# Side-chain changes in a minibinder against a head completion protein

The target was the head completion protein from Ermolyevavirinae.

Target sequence: MAEIITIDEYKAFASIEGKKNDPQIAALIKSCSEIVQEFIGYPLTATGDIEATIRTRAHTTEYMLPNFEMDVSDVKYIPRGDDASSGVSLDKHDYYVADTGKLELYSLVPNNGDNILISYSIAAPDLESIKLATMLLVKYYYKEEFNKTSVGAGGQTVSYQTGKNFPPHVRAILMMHRMF

Starting binder sequence: QSLNEKVKIKLDAKLEDSDDDYDRILAMAKIYLDVVTAVMAQYGGGEGSKSQSSYDPKKGILYIEVKDDDSGDVYFIEVQIYDDGTDVTARRL

This is the structural model for those sequences.
Amino acid sequence: MAEIITIDEYKAFASIEGKKNDPQIAALIKSCSEIVQEFIGYPLTATGDIEATIRTRAHTTEYMLPNFEMDVSDVKYIPRGDDASSGVSLDKHDYYVADTGKLELYSLVPNNGDNILISYSIAAPDLESIKLATMLLVKYYYKEEFNKTSVGAGGQTVSYQTGKNFPPHVRAILMMHRMF
Amino acid sequence: QSLNEKVKIKLDAKLEDSDDDYDRILAMAKIYLDVVTAVMAQYGGGEGSKSQSSYDPKKGILYIEVKDDDSGDVYFIEVQIYDDGTDVTARRL
């Protein structure tokens, strides 16, 4: 998974000078970037490009995407078990994506457990929000507030802390950008 | 069908440089938490709801979609944000 923030971004955020703790910070950035992407349910490039898969529900034609003012380039429907390359791009008249991130399907009634593959880019404010949440999470673990958490091969695994014990404000930001 | 619930929330909308952008993001997250908490309480819903949201800065509207983990019900919430408060409208999808 991509790293959502750079070490320079984090050090500027936390007012850290020098390179003494760079290995620890880099490991936390990698681990927190993985935790954040697992929690929100889609990979995210540093430039805000997303190729997301939405699992469909039977008789449901409305799906909320996690981002604002998206620039949607493609929407594909992929029946369960099919390869994404065999998926069929929907005609632009058969769906609508609102600036609020709501996807509406006009002609297709999906089956339960099929997939919609949507390709889009997000606006800079959404990317900045997710980066801030990631930086706050790195800072939280860097202070070792849980005392049991370390990142990488020598400490407790990231999965111990995945999603369940986020600081409330970090969780709130990430919930605003989460896919179902 | 639609639940019209008023929640007054005071916002600091003054934005400056990148540090003020962080304050704006945190303020919006607080509004999100307060609104979702109030709406779920009104519907007698459970906790731990998974949700998605989007904000339209031109209209000043925060859109929230929240799922009740216990019932599976999904609610759509519109939060009109003014300088001196918010108007919250919610409905079950």

All structures and binding effects described here were predicted by a model, and experiments might show something different.

## S51Y

The binder change S51Y was neutral in silico, so the starting design remained the baseline. In strand 1, serine had only grazed target M175, R178 and F180. Tyrosine settled against M175, but the binder shifted and its helix 1 lost contacts with target H169, A172 and I173, perhaps offsetting the new packing.

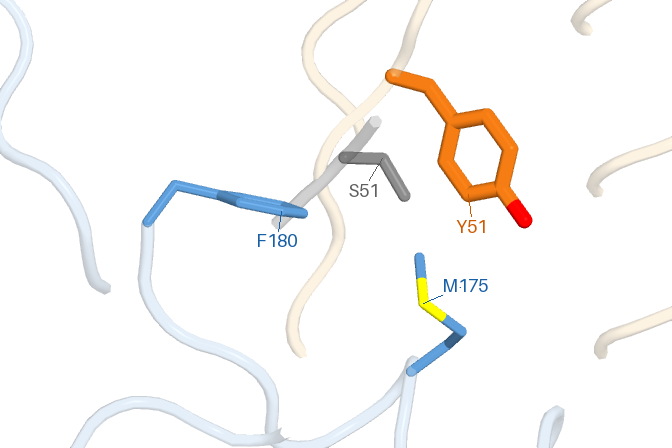
S51Y, with the old side chain in gray, the new one in orange, and target M175 and F180 in blue. Dashes in these pictures mark polar contacts in a single prediction; a bond that most other predictions lack is treated as absent in the text.

## S53A + E65R

S53A + E65R produced a large predicted gain and became the baseline. In strand 1, alanine gave up serine's side-chain hydrogen bond to target M176 but kept the backbone pairing and packing. In strand 2, glutamate had rested against target M64 and F180. Arginine did too, while also reaching F68 and hydrogen-bonding to the backbone of L65 and T100. Unlike glutamate, arginine can donate hydrogen bonds to backbone carbonyls, a plausible advantage, although neither change was tested alone.

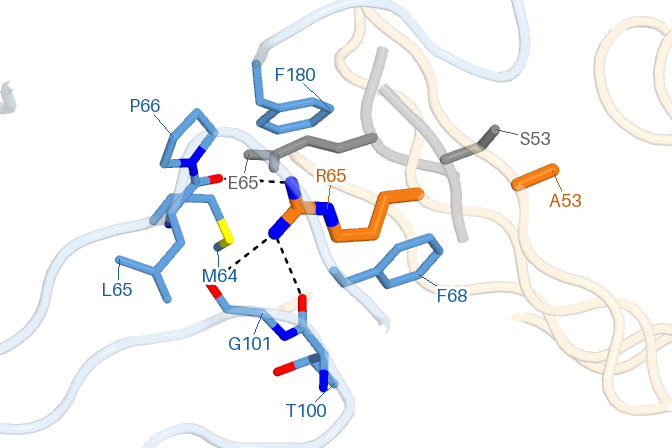
S53A + E65R beside target M64, L65, F68, T100 and F180.

## L26K + R65E

The candidate with L26K + R65E underperformed the baseline by a wide margin in silico and was dropped. It could not be placed reliably on the target, so its contacts were unknown. Glutamate removed arginine's donors, while lysine put a charge where L26, in helix 1, had met target H169 and I173. Either could have hurt.

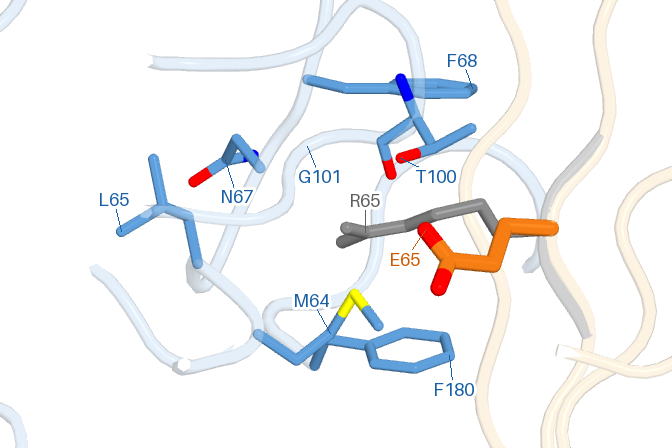
R65E laid onto the baseline's pose, near target M64, L65, F68, T100 and F180.

## Y63E + R65K

Y63E + R65K, both in strand 2, made no appreciable predicted difference, and the baseline stood. Glutamate lay against target F68 as tyrosine had. Lysine preserved arginine's packing and hydrogen bonds and added a bond to the backbone of target N67, suggesting that either long, positively charged donor could serve here.

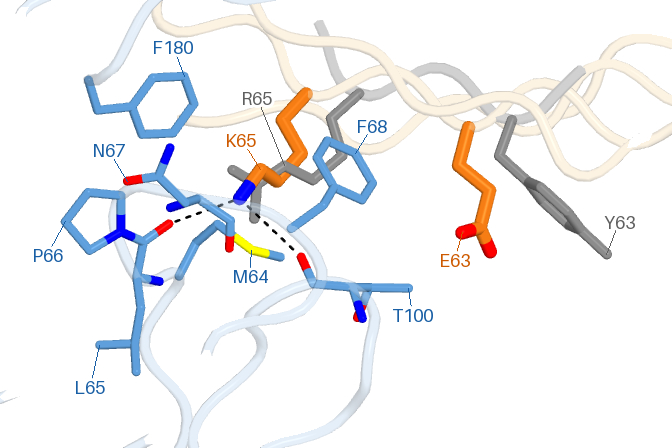
Y63E + R65K with target M64, L65, N67, F68 and T100.

## A29M + Q52S

The predicted effect of A29M + Q52S was negative, and neither change was kept. Methionine, in helix 1, touched the same target residues as alanine, A172 and I173. In strand 1, glutamine had hydrogen-bonded to the backbone of target P66 and R178 while lying against F68, R178 and F180. Serine retained only F68 and was probably too short to span the site, though the bulkier methionine may also have mattered.

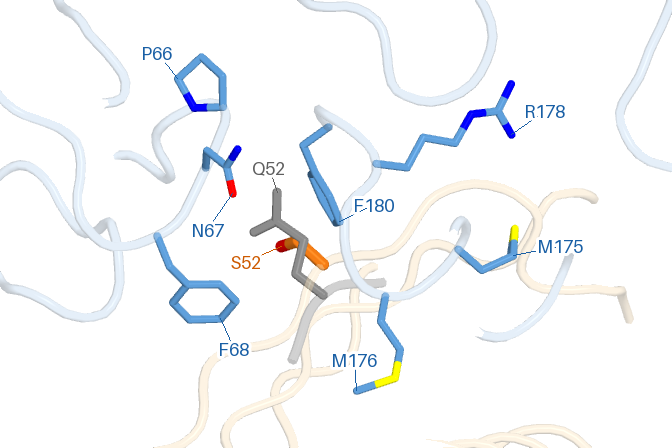
Q52S among target P66, F68, R178 and F180.

## I25Y + R65S

A large predicted loss followed I25Y + R65S, leaving the baseline in place. No dependable bound arrangement emerged. In helix 1, I25 had fitted against target S129, L132 and I173, where a tyrosine ring might have been crowded. Serine at binder position 65 also lacked arginine's reach and charge.

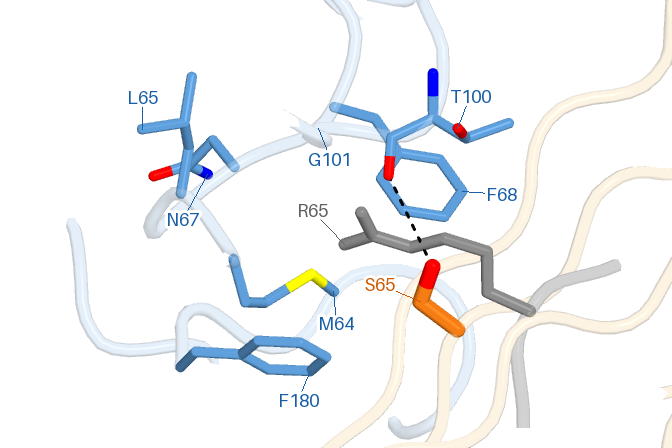
R65S with target M64, L65, F68, T100 and F180.

## S51F + R65H

S51F + R65H underperformed severely in silico and was discarded. Its position on the target was too uncertain to assign contacts. Phenylalanine could not reproduce the hydrogen bond from S51 to the backbone of target M175, and histidine, shorter than arginine and mostly uncharged, may have been a poor substitute beside target L65 and T100.

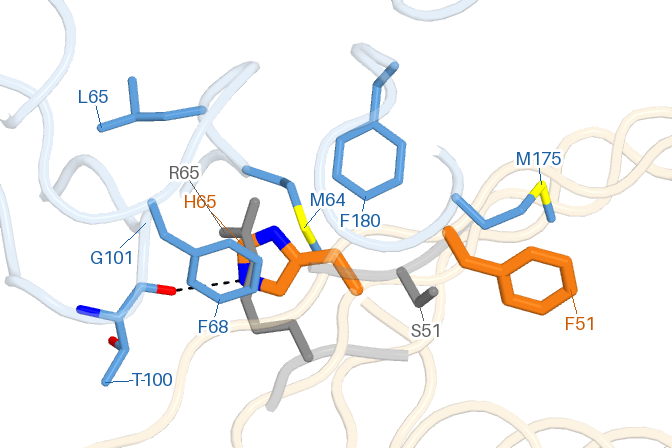
S51F + R65H near target L65, F68, T100, M175 and F180.

## Y63K

Y63K alone strongly outperformed the baseline in silico and was carried forward. Lysine kept tyrosine's contact with target F68 and formed a salt bridge with E69, while binder R65 additionally engaged target N67. Lysine probably suited the site because its hydrocarbon stem could lie along the ring while its charged tip met the acid. Glutamate here had brought no evident penalty, though it was tested only alongside R65K.

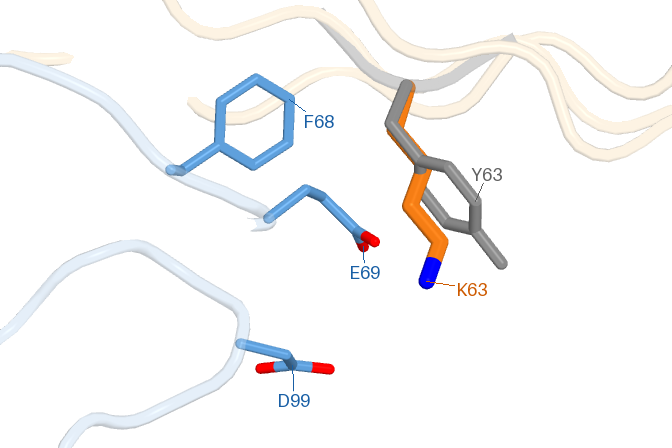
Y63K beside target F68, E69 and D99.

## R65N + V74Y

R65N + V74Y gave a predicted loss and was not retained. Asparagine still touched target F68 and F180 and bonded to the backbone of T100, but lost arginine's bonds to L65, P66 and N67. In strand 3, tyrosine added target M64 to valine's contact with F180. That extra packing apparently did not make up for the thinner hydrogen-bond network.

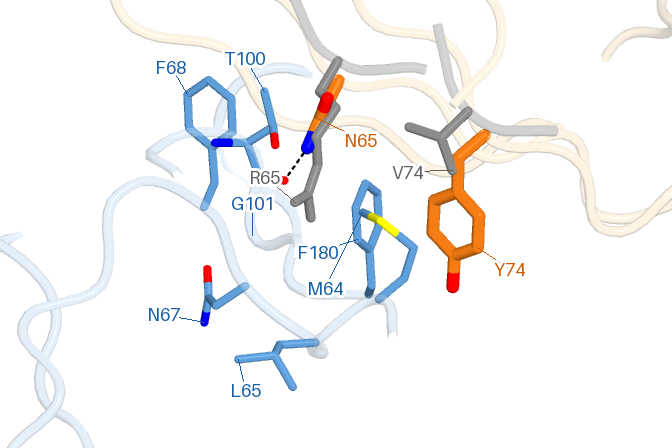
R65N + V74Y with target M64, L65, N67, F68, T100 and F180.

## Q52S + D69E

For Q52S + D69E, the predicted effect was strongly negative, and the baseline held. Serine lost glutamine's bonds to the backbone of target P66 and R178, and neighbouring binder S51 lost its bonds to M175 and R178. Neither acid at the binder's loop position 69 made lasting target contact. Q52S was thus the likelier cause, consistent with its earlier appearance, but it was not isolated.

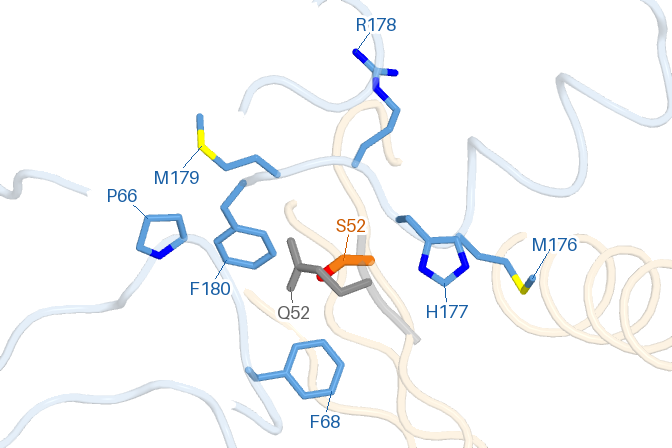
Q52S near target P66, F68, M176, H177 and R178.

## S49V + K67Y

The S49V + K67Y candidate underperformed in silico and was set aside. In strand 1, the backbone of S49 had hydrogen-bonded to target R178, whereas valine merely brushed M175. Backbone pairing between binder S51 and R178 also disappeared. Tyrosine, in strand 2, met target F180 as lysine had, so a disturbed strand 1 offered the more plausible explanation.

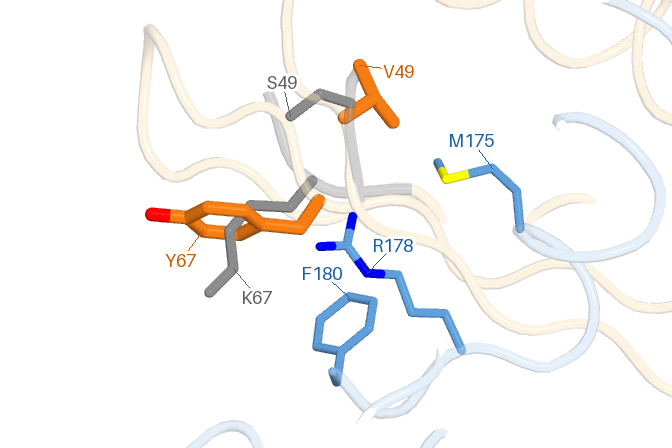
S49V + K67Y beside target M175, R178 and F180.

## A53V + F76D

A53V + F76D brought a large predicted loss, and both changes were dropped. Valine still touched target M176 but lost alanine's backbone pairing with it, possibly because its branched side chain needed more room. In strand 3, phenylalanine had covered target F68 and T100, whereas aspartate made no persistent contact. The costs of lost pairing and lost packing could not be separated.

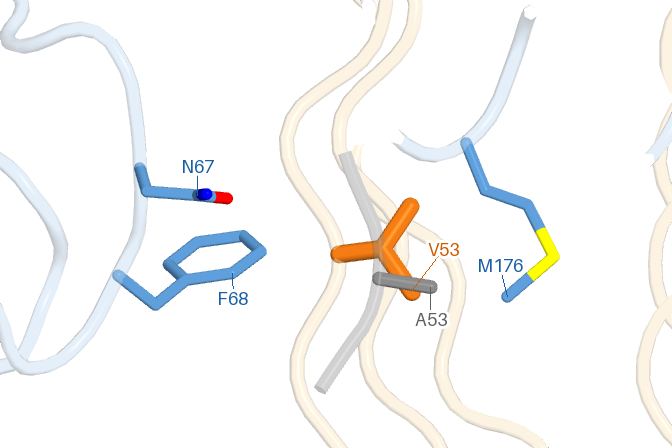
A53V with target N67, F68 and M176.

## Y32F + G48P

The predicted effect of Y32F + G48P was positive, making this candidate the baseline. In helix 1, phenylalanine kept tyrosine's packing against target M175 and M176 but lacked its hydrogen bond to the M175 backbone. Proline, in a loop, only skimmed target R171 and M175, much as glycine had skimmed M175. Elsewhere, binder M28 reached target M176 and binder S54 bonded to target E69, while some other contacts lapsed. Proline may have stiffened the loop, but the changed residues' own contacts did not explain the gain.

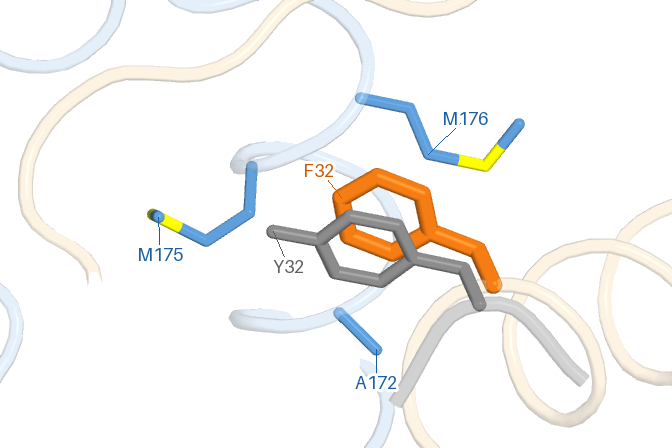
Y32F beside target A172, M175 and M176.

## F32K + V74W

With F32K + V74W came a predicted loss, and the baseline was unchanged. Lysine retained target M176 but lost M175, while tryptophan kept valine's contact with target M64 but lost F180. Binder Y22, M28 and L33 also shed contacts, suggesting that the ring at position 32 had helped seat helix 1.

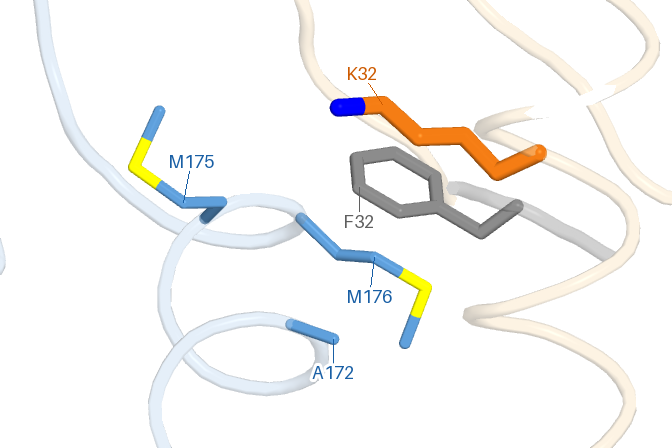
F32K near target A172, M175 and M176.

## F32L + R91T

F32L + R91T greatly underperformed the baseline in silico and was not kept. Leucine, like lysine, held target M176 but not M175, and the same helix 1 contacts fell away. In strand 4, R91 had only grazed target T100, and threonine made no stable contact. Hydrophobicity alone therefore seemed insufficient at position 32, although an effect of R91T could not be excluded.

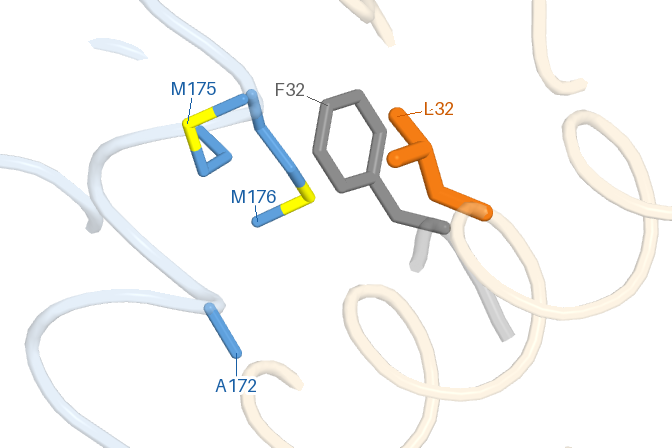
F32L with target A172, M175 and M176.

## The resulting design and the target's preferences

The best design overall carried Y32F + G48P + S53A + Y63K + E65R. It far outperformed the start in silico, and its interface was predicted with confidence.

Final binder sequence: QSLNEKVKIKLDAKLEDSDDDYDRILAMAKIFLDVVTAVMAQYGGGEPSKSQASYDPKKGILKIRVKDDDSGDVYFIEVQIYDDGTDVTARRL

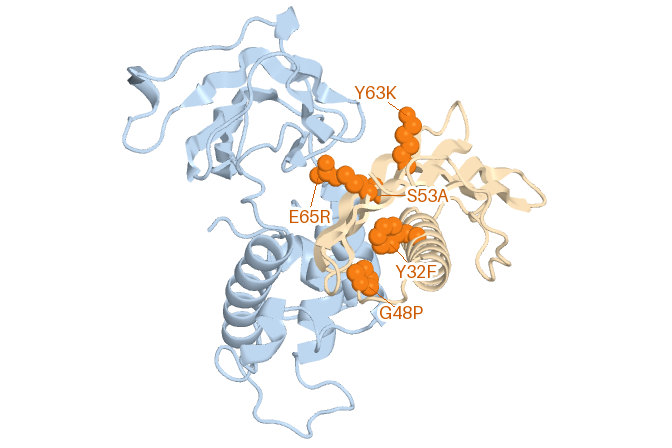
The whole final complex, with the target in pale blue, the binder in pale orange and side chains differing from the start as orange spheres.

The predictions favored long, positively charged side chains on binder strand 2. The clearest case was lysine at 63, paired with target E69. At 65, arginine or probably lysine supplied hydrogen bonds to the target backbone around L65 and T100.

On helix 1, they favored an aromatic ring at 32 against target M175 and M176. Binder Y22, I25, L26 and A29 extended this largely nonpolar face across target L132, H169, A172 and I173. Strand 1 fared best with serines at 49 and 51, glutamine at 52 and a small residue at 53, preserving backbone pairing with target M176 and R178. On strand 3, nonpolar V74 and F76 covered target M64, F180, F68 and T100.

The predictions disfavored candidates with a short or acidic residue at binder position 65, serine at 52, a nonaromatic residue at 32, valine at 49 or 53, added bulk at 25, 29 or 74, or charge at 26 or 76. Because these changes came in pairs, each individual warning remained an inference.